Designing an antibody Fv against a Deinococcus STAS-like domain

The binder covered a surface of the STAS-like domain-containing protein from Deinococcus made up of strand residues, a short loop and neighbouring helices, with hydrophobic side chains lying among charged ones. Every structure and binding outcome described here was computed, and none was measured.

Target sequence: MEITKVSLVNIAKTSVCTSSEDGIRVYDTIITEFTKNHIVDLSFKDVKYVISAFLNAAIGQLYKDYSDTYLRERLALSHVNNEQLEILREVIANAKKYYTNMALYEEHRREILGDDDGED

Starting Fv: VH: QVQLQQSGAELAKPGASVNLSCKASGYAFELYEIHWVKQRPGQGLEWIGYINPNSGYASYNQQFKDKATLTADKSSSTAYMQLSRLTYEDSSVYYCARRRLLFLGFYGQLEVWGTGTTVTVSS VL: DVLMTQIPLSLPVSLGDQASISCRSSQNLQLSDGDNLLEWYLQKPGQSPKLLIYKASKRFSGVPDRFSGSGSGTDFTLKISRVEAEDLGVYYCFQNSVESNTFGSGTKLEIK

Predicted structure:
Amino acid sequence: MEITKVSLVNIAKTSVCTSSEDGIRVYDTIITEFTKNHIVDLSFKDVKYVISAFLNAAIGQLYKDYSDTYLRERLALSHVNNEQLEILREVIANAKKYYTNMALYEEHRREILGDDDGED
Amino acid sequence: QVQLQQSGAELAKPGASVNLSCKASGYAFELYEIHWVKQRPGQGLEWIGYINPNSGYASYNQQFKDKATLTADKSSSTAYMQLSRLTYEDSSVYYCARRRLLFLGFYGQLEVWGTGTTVTVSS
Amino acid sequence: DVLMTQIPLSLPVSLGDQASISCRSSQNLQLSDGDNLLEWYLQKPGQSPKLLIYKASKRFSGVPDRFSGSGSGTDFTLKISRVEAEDLGVYYCFQNSVESNTFGSGTKLEIK
Repeated sequence: MEITKVSLVNIAKTSVCTSSEDGIRVYDTIITEFTKNHIVDLSFKDVKYVISAFLNAAIGQLYKDYSDTYLRERLALSHVNNEQLEILREVIANAKKYYTNMALYEEHRREILGDDDGED
Repeated sequence: QVQLQQSGAELAKPGASVNLSCKASGYAFELYEIHWVKQRPGQGLEWIGYINPNSGYASYNQQFKDKATLTADKSSSTAYMQLSRLTYEDSSVYYCARRRLLFLGFYGQLEVWGTGTTVTVSS
Repeated sequence: DVLMTQIPLSLPVSLGDQASISCRSSQNLQLSDGDNLLEWYLQKPGQSPKLLIYKASKRFSGVPDRFSGSGSGTDFTLKISRVEAEDLGVYYCFQNSVESNTFGSGTKLEIK
């Protein structure tokens, strides 16, 4: 299985990783590699500053369509420092909670409204 | 079987350099860092640094930044450590060990170790 | 850098005794989720080190339950409930952060 290095600074075009728009570009790069059945090594090298909004757009979003087990086998991190990792751990915890609640909401809606959401 | 095979003993003179190798087998080499650890005779363990074989990036204990150079060759599944400007203080056993790359929220451990390479620096 | 201090440096015991080894870190090793990045390794004479405990308290595969780890933050303890001959050797605590790693000075567990 091939592993692809993805540089945050290169994709975001800045060492100040604060924009959700820049985070989405990282997300798009990650999912492109996943469709090729590749592992991604996401490098934090030369990142001067990163916030939760960027990391949620780049990584938190992945929990919508990818299981925790899948990501633990497909998305590696390199050159991350302790502070950055703590921000990311919070982003991941919140994303898991959010998408779990979204799934429960959709199940409950379907029970109340019946199965008429376009099933053929 | 997962294994780290280390190169044979080295005898070197002060001022010289040596290259130590750590050949991995039985696992996906790219998914693991290779860490290097020094142990002087009768002394404790000192962490030297690690190499990420996928990216080629190495991180070092500050005390070893000017002593050790870490590299890896994915095609041969082998990690290398060059020790430069040898002194008698460099006479030690040097271990390699693997640690899984940091995947989201998963911390690896130094779970598999080589058997060590003895370096002896003498005139 | 993170300093790791072990006490005692040498621990003479009789077989069947309880043994207790302390490790202190100069920095907090506890993450926001409660996990502690602290490991214990045993090096028997003439052998490579072997992992015993990770996350301060979790036994690695195949490690007997007479080994237990405890502690949080900066203070950690390894206990052996009944020392056996195969347990003799040097025990190291190890901080496993992503920025750097540090071994403690070691504690030699030996027969009285």

Numbering ran sequentially along each chain rather than by an antibody scheme. Binder residues are marked VH or VL, and unmarked residues belong to the target. At the start, CDR-H3 lay along the L75–L77 strand and formed backbone hydrogen bonds with it. CDR-H1 and CDR-H2 reached I3, D41 and H79, while the VL loops covered the stretch from V80 to R89. Each trial was compared with the parent sequence, meaning the best design up to that point.

1. The substitution was F to Y at VH position 106, in CDR-H3, where the phenylalanine had no lasting target contact. Here the change raised predicted binding, and the variant became the parent sequence. The tyrosine rested against R72 and hydrogen-bonded to K96, while the VH G105 backbone gained a bond to R89. Its hydroxyl probably suited this charged patch better than a bare ring did.

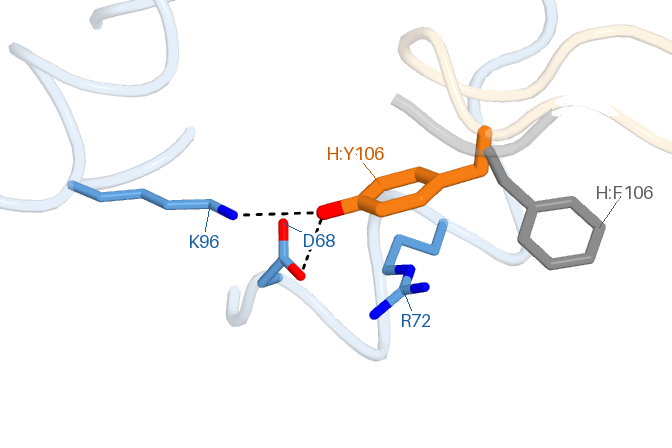
F to Y at VH position 106 with target D68, R72 and K96, showing the old side chain in gray, the new in orange and target residues in blue. Throughout, dashed lines are the polar contacts of just the one model drawn; the description keeps to bonds found in a majority of the models.

2. This trial combined S to D at VH position 55, in CDR-H2, with L to T at VL position 31, in CDR-L1. The serine had only grazed K5 and H79, and the leucine had leaned on R89. The predicted affinity class was greatly improved, and both substitutions were carried forward. The aspartate formed a salt bridge with K5, and the threonine kept the R89 contact. Charge pairing was a plausible cause, but neither change was tested alone.

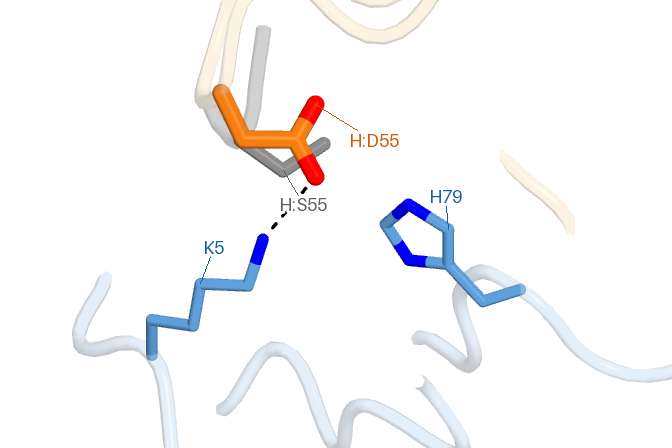
S to D at VH position 55, with target K5 and H79.

3. The substitution was S to N at VL position 97, in CDR-L3, where the serine had brushed N82. Introduced into the binder, it left predicted affinity about the same and was not kept. The asparagine lay against N82 and hydrogen-bonded to it, as did the VL V98 backbone. These bonds may simply have replaced bonds to water.

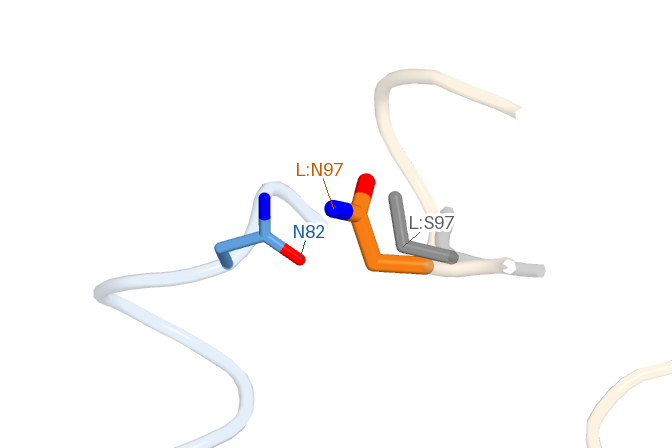
S to N at VL position 97, with target N82.

4. F to Y at VH position 103 was paired with D to Y at VL position 33. The phenylalanine had nestled among I39 and residues R72 to A76, and the aspartate had formed a salt bridge with R89. With this pair, predicted binding weakened sharply, and the parent sequence stayed. The complex could not be modelled reliably, so no new contacts could be read and neither substitution could be singled out.

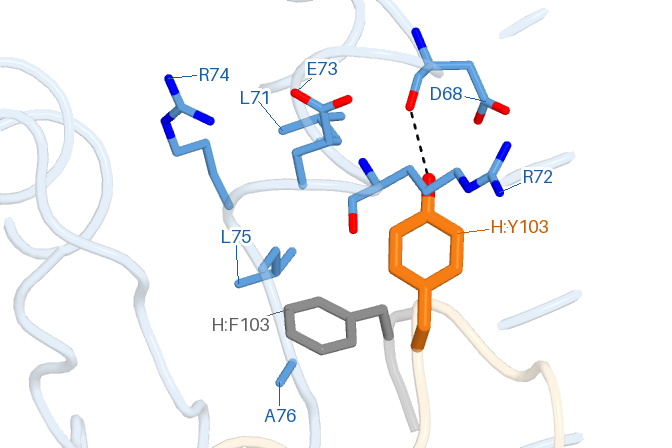
F to Y at VH position 103, with target D68 and L71 through A76.

5. R to Q at VH position 100 came with G to K at VH position 105. The arginine had bonded to the R72 backbone and paired with E73, and the glycine backbone had bonded to R89. Benchmarked against the parent sequence, the variant ranked about equally for predicted binding and was set aside. The glutamine made no stable contact, and VL D33 lost its salt bridge. The lysine lay against R89 but near the like-charged K96, and VH Y106 gained contact with D68. Gains may have offset losses.

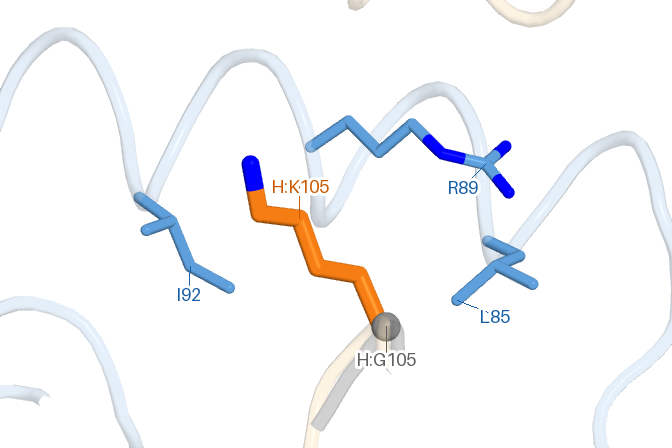
G to K at VH position 105, with target L85, R89 and I92.

6. The substitution was Y to E at VH position 106. In the current parent model, the tyrosine had rested on R72 and hydrogen-bonded to D68. Here the change kept predicted binding steady, and tyrosine was retained. The glutamate stayed against R72 and formed a salt bridge with it. Across the three residues tried, a polar group able to engage this patch seemed to matter more than a ring.

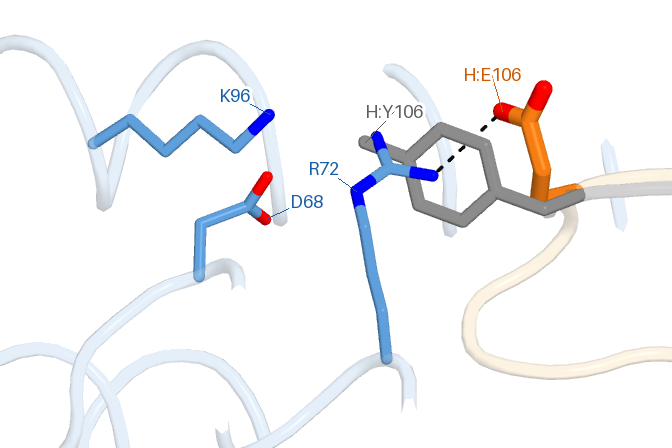
Y to E at VH position 106, with target D68, R72 and K96.

7. E to W at VH position 30, in CDR-H1, was combined with S to T at VL position 97. The glutamate had touched I3, and the serine had skimmed N82. The predicted affinity class was essentially unaltered, so neither was adopted. The tryptophan also touched I3, and the threonine remained at the fringe of N82. The extra bulk apparently found no further surface to cover.

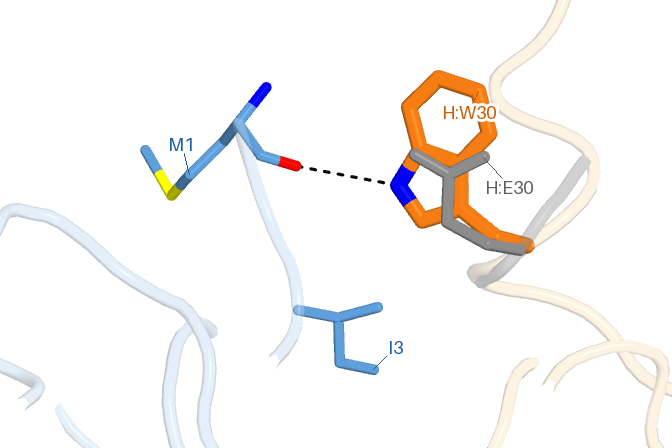
E to W at VH position 30, with target M1 and I3.

8. The substitution was T to G at VL position 31, where the threonine had sat against R89. Introduced into the binder, glycine compromised predicted affinity and was discarded. It came only marginally into contact with E86 and R89. Leucine and threonine had both reached R89, so the position probably needed a side chain, although glycine might also have loosened the loop.

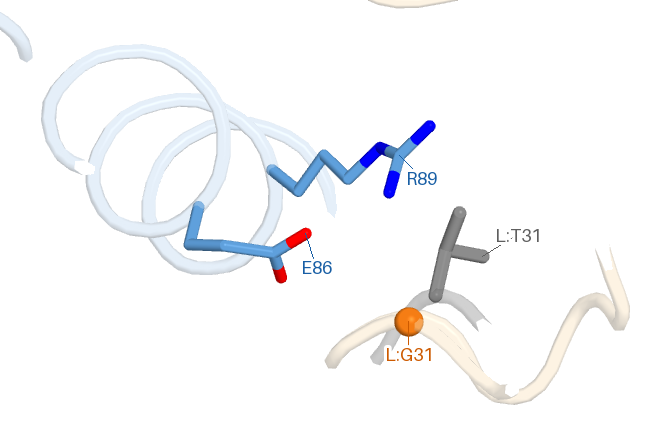
T to G at VL position 31, with target E86 and R89.

9. Q to L at VL position 30 accompanied S to N at VL position 97. The glutamine had no regular target contact, and the serine only a faint one with N82. With both changes, predicted binding held steady, and the parent sequence stood. The leucine did not engage the target, while the asparagine again bonded to N82. As in trial 3, that bond brought no evident benefit.

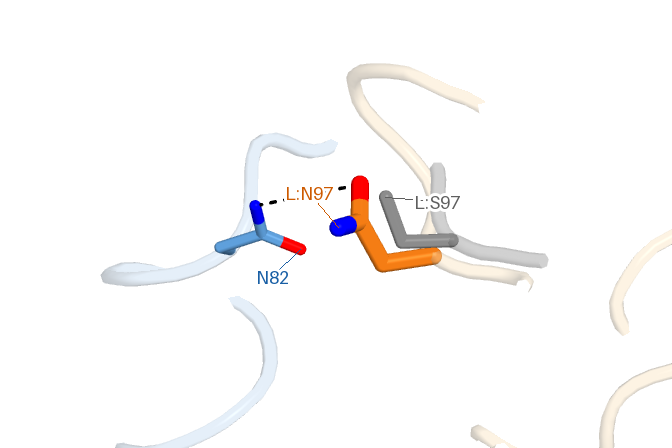
S to N at VL position 97, with target N82.

10. The substitution was L to R at VH position 101, where the leucine had rested on A76. Benchmarked against the parent sequence, the variant ranked higher for predicted binding and replaced it. The arginine formed a salt bridge with D41, VH N54 bonded to the same aspartate, and VH L102 gained contact with V80. Pairing with D41 probably outweighed the losses, which included the VL D33 salt bridge and the close contacts of VH E30 with I3 and VH D55 with K5.

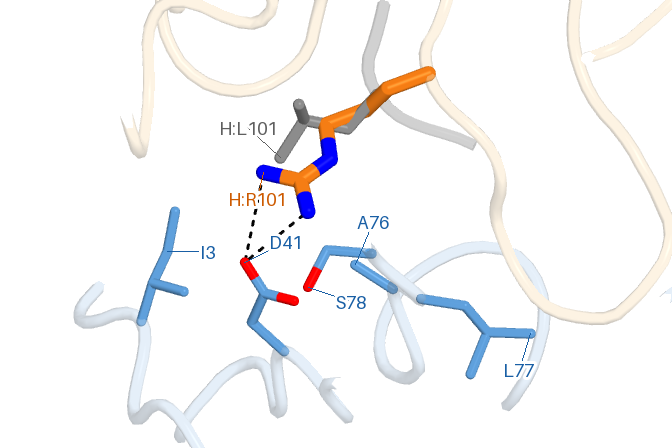
L to R at VH position 101, with target I3, D41, A76, L77 and S78.

11. D to N at VH position 55 was paired with L to I at VH position 102. The aspartate by then only grazed K5, S78 and H79, whereas the leucine had bonded backbone to backbone with L77 and fitted against L77, V80 and L85. Here the pair lowered predicted binding greatly and was dropped. The isoleucine kept its L77 contacts but lost V80 and L85, and the asparagine no longer approached K5. Branching nearer the backbone may have spoiled the hydrophobic fit, but the lost charge could also have contributed.

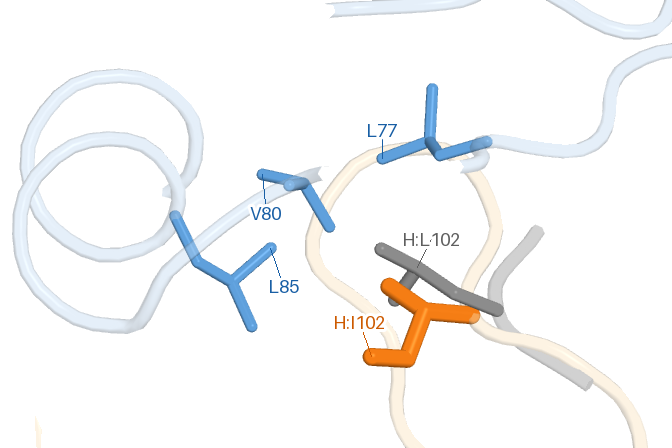
L to I at VH position 102, with target L77, V80 and L85.

12. F to Y at VH position 103 was made alone, replacing the ring seated among I39 and R72 to A76. The predicted affinity class was severely compromised, and phenylalanine stayed. The tyrosine touched and hydrogen-bonded to R72 but left the other partners, and VH L104 lost its backbone bond with L75. The site apparently could not accommodate a hydroxyl, which may also have been enough to explain trial 4.

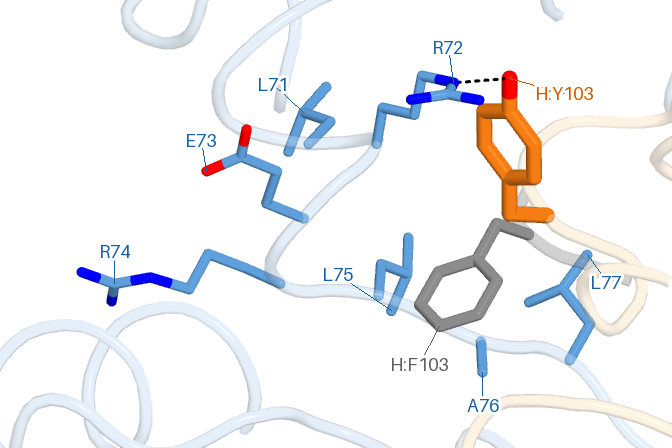
F to Y at VH position 103, with target L71 through L77.

13. L to P at VH position 102 came with S to I at VL position 97. The leucine had contacted L77, V80 and L85, and the serine had brushed N82. Introduced together, they reduced predicted affinity and were not kept. The proline preserved a backbone bond with L77 but lost all three side-chain contacts, while the isoleucine settled against N82. Lost hydrophobic contact was the likelier cause, consistent with trial 11, although position 102 was never changed alone.

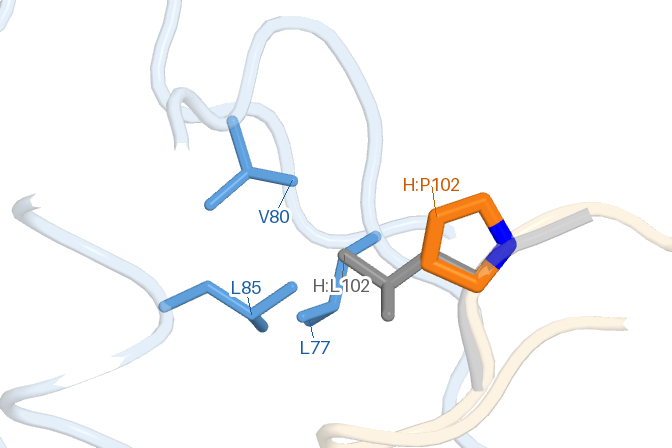
L to P at VH position 102, with target L77, V80 and L85.

14. The substitution was R to M at VH position 100, where the arginine had engaged E73 and the R72 backbone. With methionine, predicted binding weakened greatly, and the parent sequence remained. The methionine found no stable partner, and VH L102, L104 and G105 each lost a contact. Glutamine had also given up the arginine's bonds in trial 5 without such a penalty, so those bonds alone did not explain the result. Glutamine's polarity, the accompanying lysine or the different parent might have accounted for the contrast.

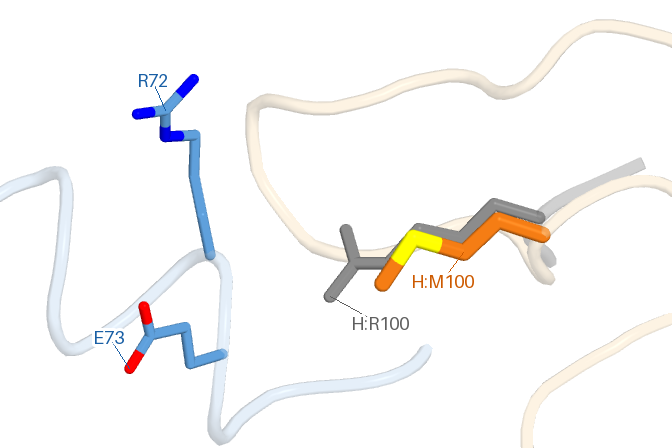
R to M at VH position 100, with target R72 and E73.

The best design came from trial 10 and carried VH D55, VH R101, VH Y106 and VL T31. Its interface was modelled with confidence, and its predicted binding was far better than at the start.

Final Fv: VH: QVQLQQSGAELAKPGASVNLSCKASGYAFELYEIHWVKQRPGQGLEWIGYINPNDGYASYNQQFKDKATLTADKSSSTAYMQLSRLTYEDSSVYYCARRRRLFLGYYGQLEVWGTGTTVTVSS VL: DVLMTQIPLSLPVSLGDQASISCRSSQNLQTSDGDNLLEWYLQKPGQSPKLLIYKASKRFSGVPDRFSGSGSGTDFTLKISRVEAEDLGVYYCFQNSVESNTFGSGTKLEIK

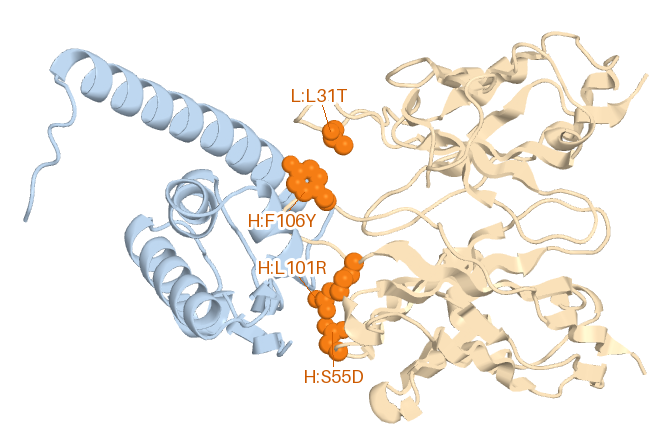
The final complex, with the target in pale blue, the binder in pale orange and side chains that differ from the start as orange spheres.

Overall, the predictions favored an interface centred on CDR-H3. Its core was leucine at VH 102 against L77, V80 and L85, phenylalanine at VH 103 beside I39, and leucine at VH 104 near L75 and I92, with both leucines bonded to the strand backbone. Arginines at VH 100 and 101 matched E73 and D41. The predictions also favored a polar side chain at VH 106, a side chain reaching R89 at VL 31 and, less certainly, aspartate at VH 55, although VH Y106 and VH D55 showed no firm contacts in the final model. VL S32, V98 and E99, never varied, covered E86, L85 and N82, while changes at VH 30, VL 30 and VL 97 brought no evident gain. The predictions argued against tyrosine at VH 103, methionine at VH 100, glycine at VL 31 and, probably, isoleucine or proline at VH 102.